Designing a minibinder against a Brassicaceae S-protein homolog

The site on this S-protein homolog from Brassicaceae posed a problem of mixed chemistry. Its strands and loops placed nonpolar side chains, which favor burial, beside charged and polar groups, which are costly to strip of water unless they find new partners. A binder had to accommodate both.

Target sequence: MKRLTIFALIILGLCVGDTFGHKNVLMVVNKLNSRVRVHCHSRNDDFKVQILYPHDPPLLWRFGDTFIVGTKINCEFKYGYEWMHSVSFVAYRTSWSDSNQPTNNATWIVEKLGLFLSYNYRTPEFRYRWV

Starting binder, 68 residues: GKPIEQIRYTREQYDRMIAEYLRAARRGSPELEARLRSMSPDELTDAYVALFMYELNGGDAAAALAAQ

Computed backbone of the complex, before any changes:
């Protein structure tokens, strides 16, 4: 039986689709034992406040490379009593997009230490400490 | 430009999606390949998200695929 990685097969499927309209993903994963308040925006769009509870499926947005927004998505994450812990940061920037990838995924993982970023499914790396 | 799309899965939808993709991968390459070839770009993105989240939650998708 032939074994195939899912990533190799996605490249094959995308070559059958459009001329590679890049579908980018911003994703938030809550690994805390408490809810996290997620508020993101781009230049022209307010993604509105979302509450992500422990063990919820990831919060996810999909968008194309031509989603215009000047160049970035800014987010503010908060948790704790009266939202006492917070981080404000650039969660996605169009200059991060790799045109050689079928899609670009930015996954922010919320933990007690702070925020970890996994870009394009790479090992998560610590980026921001809570304030 | 194209609009941004937000996705919020229920827990049941999400768990079912992960289980379905893992089951297809374990059954073998012809079934998985046929399924992947029938998927839209959005469905393929969802498949990658599901398997990645499985690994983030302690699963080992690569080992599970290799064990077949």
């Amino acid at each position: 039986m032939k074994r195939l990685t899912i990533f190799a097969l996605i490249i094959l499927g995308l070559c059958v689709g459009d001329t590679f309209g890049h579908k980018n993903v911003l994703m938030v994963v809550n690994k805390l034992n408490s809810r996290v308040r997620v508020h993101c925006h781009s230049r022209n769009d307010d993604f509105k406040v979302q509450i992500l509870y422990p063990h919820d499926p990831p919060l996810l947005w999909r968008f194309g490379d031509t989603f215009i927004v000047g160049t970035k998505i800014n987010c503010e994450f908060k948790y704790g009593y009266e939202w006492m812990h917070s981080v404000s940061f650039v969660a996605y920037r169009t200059s991060w997009s790799d045109s050689n990838q079928p899609t670009n995924n930015a996954t922010w993982i919320v933990e007690k230490l702070g925020l970890f970023l996994s870009y394009n499914y790479r090992t998560p790396e610590f980026r921001y400490r809570w304030v | 430009g194209k609009p941004i799309e937000q996705i919020r899965y229920t827990r049941e939808q999400y768990d079912r999606m992960i289980a379905e993709y893992l089951r297809a991968a374990r059954r073998g390459s012809p079934e998985l390949e046929a399924r992947l070839r029938s998927m839209s770009p959005d469905e393929l993105t969802d498949a990658y998200v599901a398997l990645f989240m499985y690994e983030l939650n302690g699963g080992d998708a690569a080992a599970a695929l290799a064990a077949q």

All structures and binding effects described here were computed, and none was measured. The starting binder had no reliable predicted placement on the target. It served as the first working design, meaning the best so far, from which each candidate was made and against which it was judged.

1. Phe52Asn and Leu56Asn, both in the binder's third helix, left predicted binding essentially unchanged. Two nonpolar side chains became small amides, but neither version docked convincingly, so the comparison said little about these positions. The starting sequence was retained.

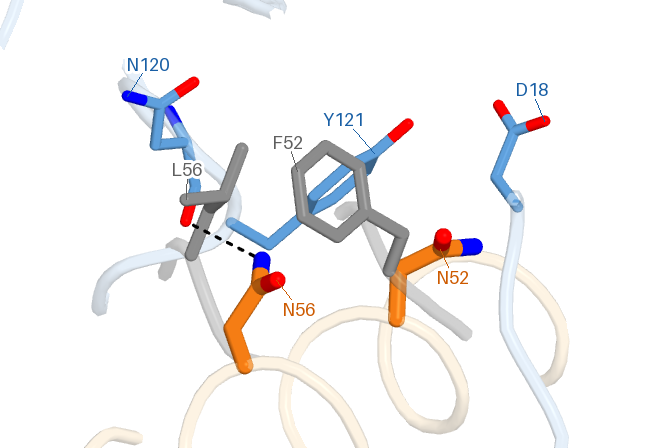
Phe52Asn and Leu56Asn near target Asp18, Asn120 and Tyr121, with the old binder laid onto the new pose, old side chains in gray, new ones in orange and target residues in blue. Here and below, any dashes link polar atoms that lie close in one sampled model; a bond that most other predictions lack is treated as absent in the text.

2. Pro41Ala, early in the third helix, was predicted to be harmless but no help. Removing the proline ring freed the backbone, yet the binder still found no definite position on the target. The replacement was dropped.

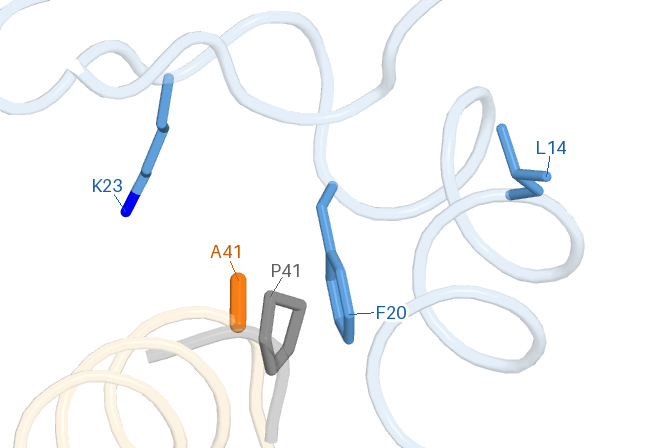
Pro41Ala with target Leu14, Phe20 and Lys23.

3. Gln6Met in the binder's strand, together with Met53Trp in the third helix, brought a large predicted gain. A well-defined complex appeared, with Met6 against target Gln50 and Trp61, and Trp53 against target Val29, Pro57 and Pro58. Both side chains plausibly buried nonpolar surface, although this candidate alone could not divide the credit. It became the working design.

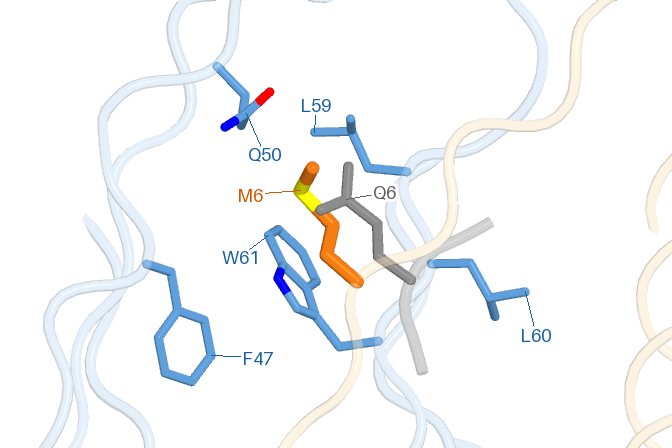
Gln6Met with target Phe47, Gln50, Leu59, Leu60 and Trp61.

4. Ile7Gly, in the strand, was predicted to be severely damaging. Ile7 had made a backbone-to-backbone hydrogen bond with target Leu60 while its side chain touched target Leu60 and Arg62. With glycine, the placement became uncertain. Glycine can make the same backbone bond, so the likely causes were the missing side chain and a more flexible strand. Ile7 stayed.

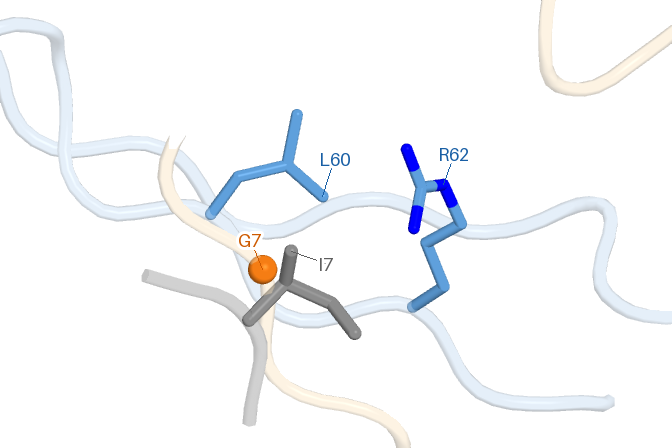
Ile7Gly with target Leu60 and Arg62.

5. With Tyr14Phe in the first helix and Asn57Asp in the third, predicted binding was sharply reduced. Tyr14 had rested on target Pro57 and Pro58, whereas Asn57 had no persistent partner on the target. The candidate no longer docked reliably, and the fault could have been the lost hydroxyl, the added negative charge or both. Neither replacement was kept.

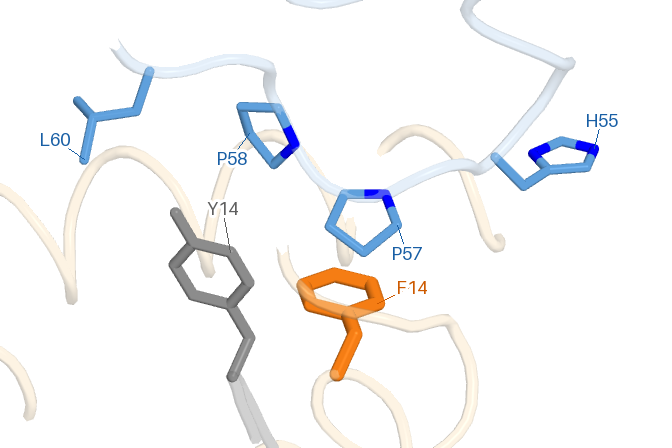
Tyr14Phe with target His55, Pro57, Pro58 and Leu60.

6. Met6Gln, restoring the original strand residue, scored below the working design. Glutamine still touched target Trp61 and even hydrogen-bonded to target Gln50. However, binder Arg8 lost its salt bridge with target Asp56, and binder Trp53 lost contact with target Val29. A nonpolar side chain apparently seated the strand better than a hydrogen-bonding amide did, and Met6 remained.

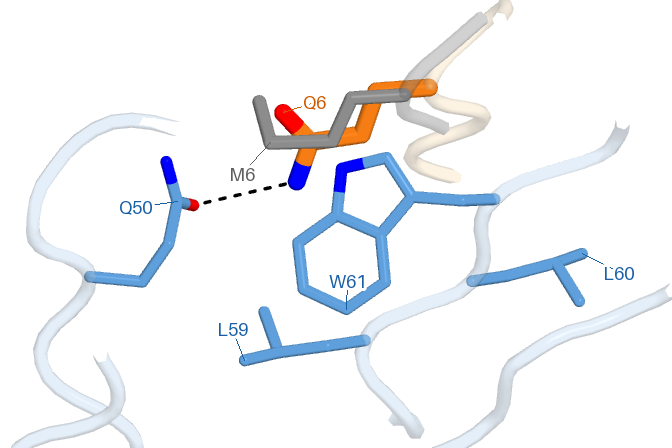
Met6Gln with target Gln50, Leu59, Leu60 and Trp61.

7. Trp53Met, the reversal in the third helix, produced a large predicted loss. The indole had spanned target Val29, Pro57 and Pro58, and without it no dependable complex formed. Proline rings stack well against aromatic faces, which a narrow, flexible methionine probably could not imitate. Both replacements from candidate 3 therefore contributed, with Trp53 mattering more, and it was retained.

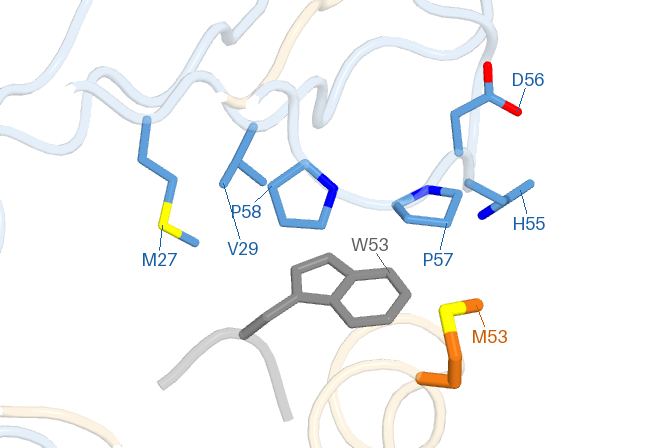
Trp53Met with target Met27, Val29, Pro57 and Pro58, the variant laid onto the earlier design's pose.

8. Met6Leu, in the strand, was predicted to be tolerated. Leucine lay against target Gln50 and Trp61 just as methionine had. Taken with the glutamine result, this suggested a preference for a medium-sized nonpolar side chain, with no special need for sulfur. Since nothing was gained, Met6 was kept.

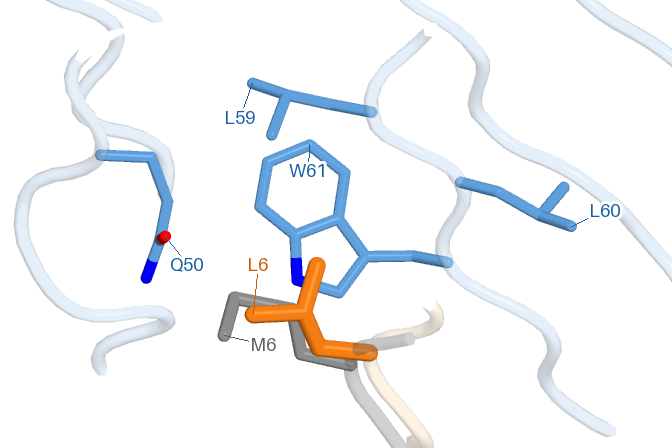
Met6Leu with target Gln50, Leu59, Leu60 and Trp61.

9. Glu5Asp in the strand and Asp46Glu in the third helix together scored far below the working design. Both original residues had formed salt bridges with target Arg62. The shorter Asp5 kept its backbone hydrogen bond to that arginine and gained a hydrogen bond to target His22, but lost the bridge, while the longer Glu46 only grazed the arginine. Elsewhere, binder Trp53 slipped off target Pro57, among other shifts. Preserving charge had not preserved geometry, though neither replacement could be blamed alone. Both were discarded.

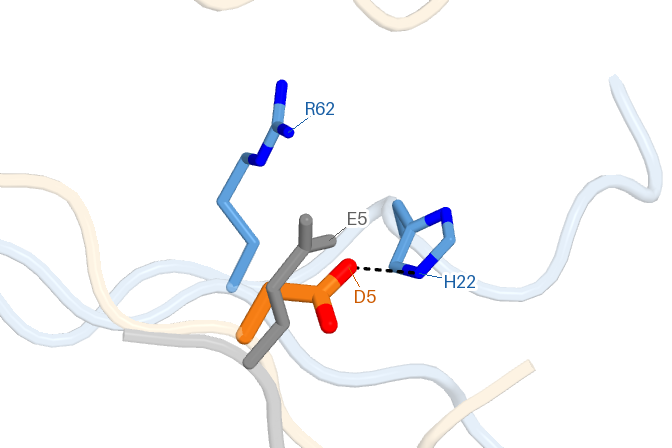
Glu5Asp with target His22 and Arg62.

10. Pairing Glu5Asp in the strand with Tyr14Phe in the first helix was predicted to be harmful. Asp5 again held the backbone bond to target Arg62 without the salt bridge, whereas Phe14 preserved the contacts with target Pro57 and Pro58. The shortened acid was thus the more visible suspect, but a cost from the missing hydroxyl could not be excluded. The working design stood.

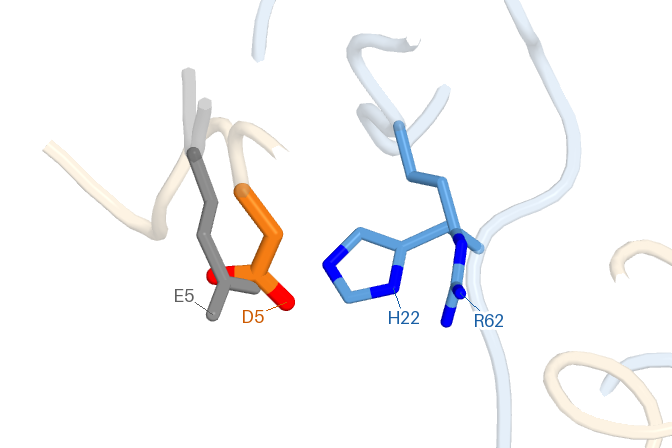
Glu5Asp with target His22 and Arg62.

11. Ser29Arg in the second helix and Tyr48Lys in the third improved predicted binding. Position 29 had no lasting target contact before or after. Tyr48 had touched target Ile10, Leu14 and Tyr121, and lysine kept only Tyr121, perhaps by laying its aliphatic stem along the ring. Binder Asn57 also gained a hydrogen bond to target Lys31. These contacts did not clearly explain the gain or assign it to either replacement, and both were carried forward.

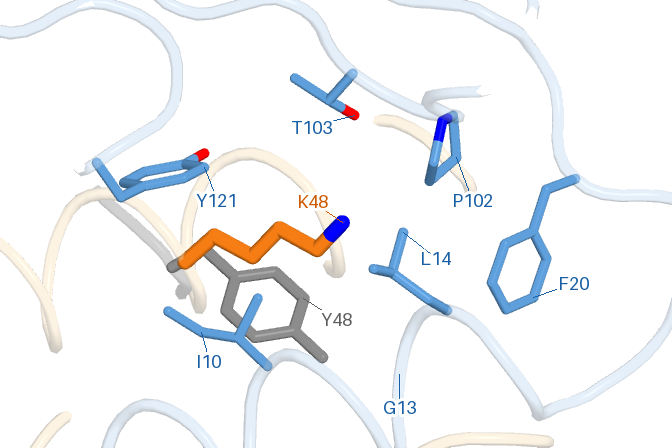
Tyr48Lys with target Ile10, Leu14, Phe20 and Tyr121.

12. Predicted binding was about the same after Ile4Leu, in the loop before the strand, and Thr45Ile, in the third helix. Leu4 kept isoleucine's contacts with target Phe47, Trp61 and Phe63 but missed target Phe67. Ile45 reached target Lys23 and Thr103 as well as Arg62, which threonine had already touched. The changes may have been individually minor or may have offset each other. Neither was adopted.

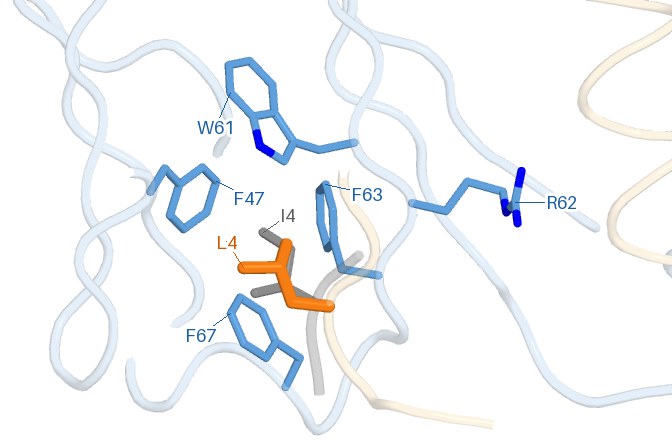
Ile4Leu with target Phe47, Trp61, Phe63 and Phe67.

13. A large predicted loss followed Ala50Ser in the third helix. Neither residue made sustained contact with the target, yet the binder shifted, and new contacts from binder Arg8 to target Gln50 and Ile51, and from binder Arg11 to target His55, did not compensate. Serine is more polar and less favorable in helices than alanine, so it may have disturbed the binder's own packing. Ala50 stayed.

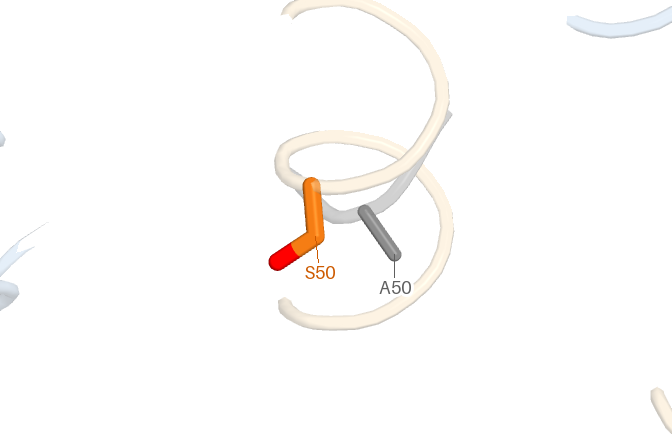
Ala50Ser, with no target residue close enough to be drawn.

14. Tyr14Arg, in the first helix, was predicted to be very harmful. Tyrosine's ring had covered target Pro57 and Pro58, and with arginine the binder had no trustworthy placement. A flexible, charged chain was presumably a poor substitute on this nonpolar patch. Tyr14 was retained.

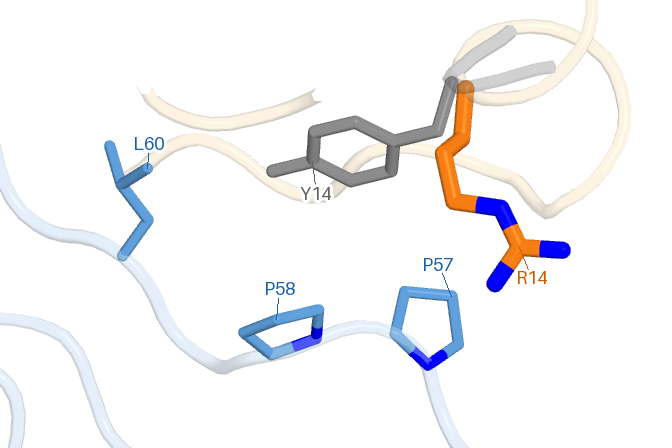
Tyr14Arg with target Pro57, Pro58 and Leu60.

15. Ala34Ser in the second helix, combined with Thr45Ile in the third, scored level with the working design. Position 34 engaged no target residue consistently in either form. Ile45 again added target Lys23 and Thr103 to its contact with Arg62, and again the wider contact came with no net predicted benefit. The pair was set aside.

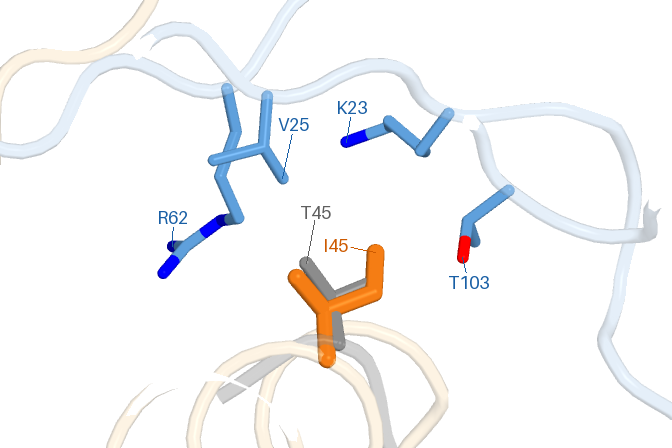
Thr45Ile with target Lys23, Val25, Arg62 and Thr103.

16. Asp46Phe, in the third helix, was predicted to be advantageous. It removed a salt bridge with target Arg62, and the phenylalanine found no stable target contact of its own. Binder Tyr9 took up packing on target Leu60 as binder Ile7 gave it up. Binder Thr45 left target Arg62, and binder Asp42 lost its bridge to target Lys23. The contacts did not account for the gain, though the binder may have settled better with one fewer acid near the arginine. The Asp46 bridge was evidently dispensable, and this candidate became the working design.

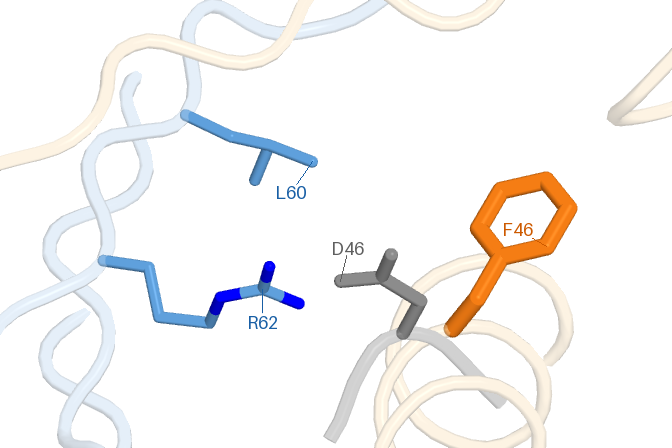
Asp46Phe with target Leu60 and Arg62.

17. Ile4Leu in the loop before the strand and Ala24Val in the first helix made no appreciable difference to predicted binding. Ile4 had touched target Asp45, Phe47, Trp61, Phe63 and Phe67, of which leucine kept only Phe47 and Trp61. Position 24 had no regular target partner either way, and binder Glu33 newly touched target Leu14. The aromatic cluster seemed to accept either isomer, and the working design was left as it was.

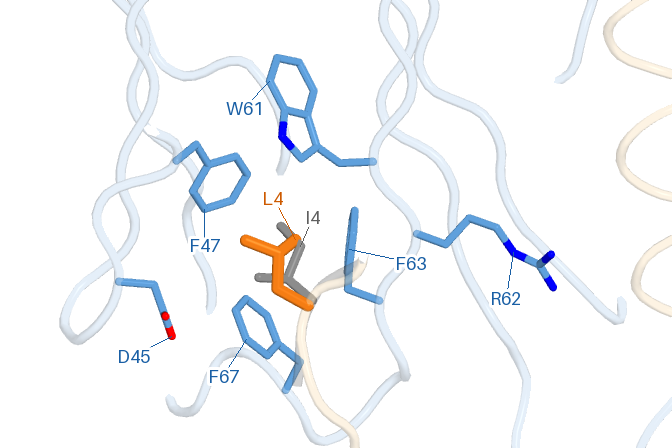
Ile4Leu with target Asp45, Phe47, Trp61, Phe63 and Phe67.

The best design overall was candidate 16, carrying Gln6Met, Ser29Arg, Asp46Phe, Tyr48Lys and Met53Trp. It scored far above the start in predicted binding, and its interface was modelled with confidence.

Final binder: GKPIEMIRYTREQYDRMIAEYLRAARRGRPELEARLRSMSPDELTFAKVALFWYELNGGDAAAALAAQ

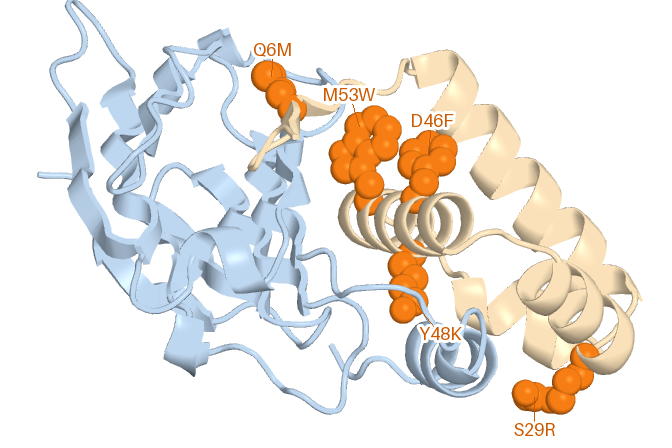
The whole final complex, with the target in pale blue, the binder in pale orange and the side chains that differ from the start as orange spheres.

The predictions favored a binder strand paired with the target's strand through backbone hydrogen bonds, from Glu5 to target Arg62 and from Ile7 to target Leu60. Along it, they favored a branched nonpolar residue at position 4 against the target's aromatic cluster, methionine or leucine at 6 against target Trp61, and isoleucine over glycine at 7. Glutamate at 5 reached target Arg62 where aspartate did not, although that exchange was never tested alone.

They also favored aromatic rings over target Pro57 and Pro58, supplied by Trp53 and Tyr14. The third helix completed the modelled interface, with Val49 and Phe52 on target Met27, Leu56 on target Ile109, Lys48 on target Tyr121, Asn57 bonded to target Lys31 and Asp42 bridged to target Arg62, though their individual contributions were not established.

The predictions argued against glutamine at binder position 6, glycine at 7, arginine at 14, serine at 50 and methionine at 53. They also preferred phenylalanine to aspartate at 46, a warning against keeping a residue merely because it formed a salt bridge.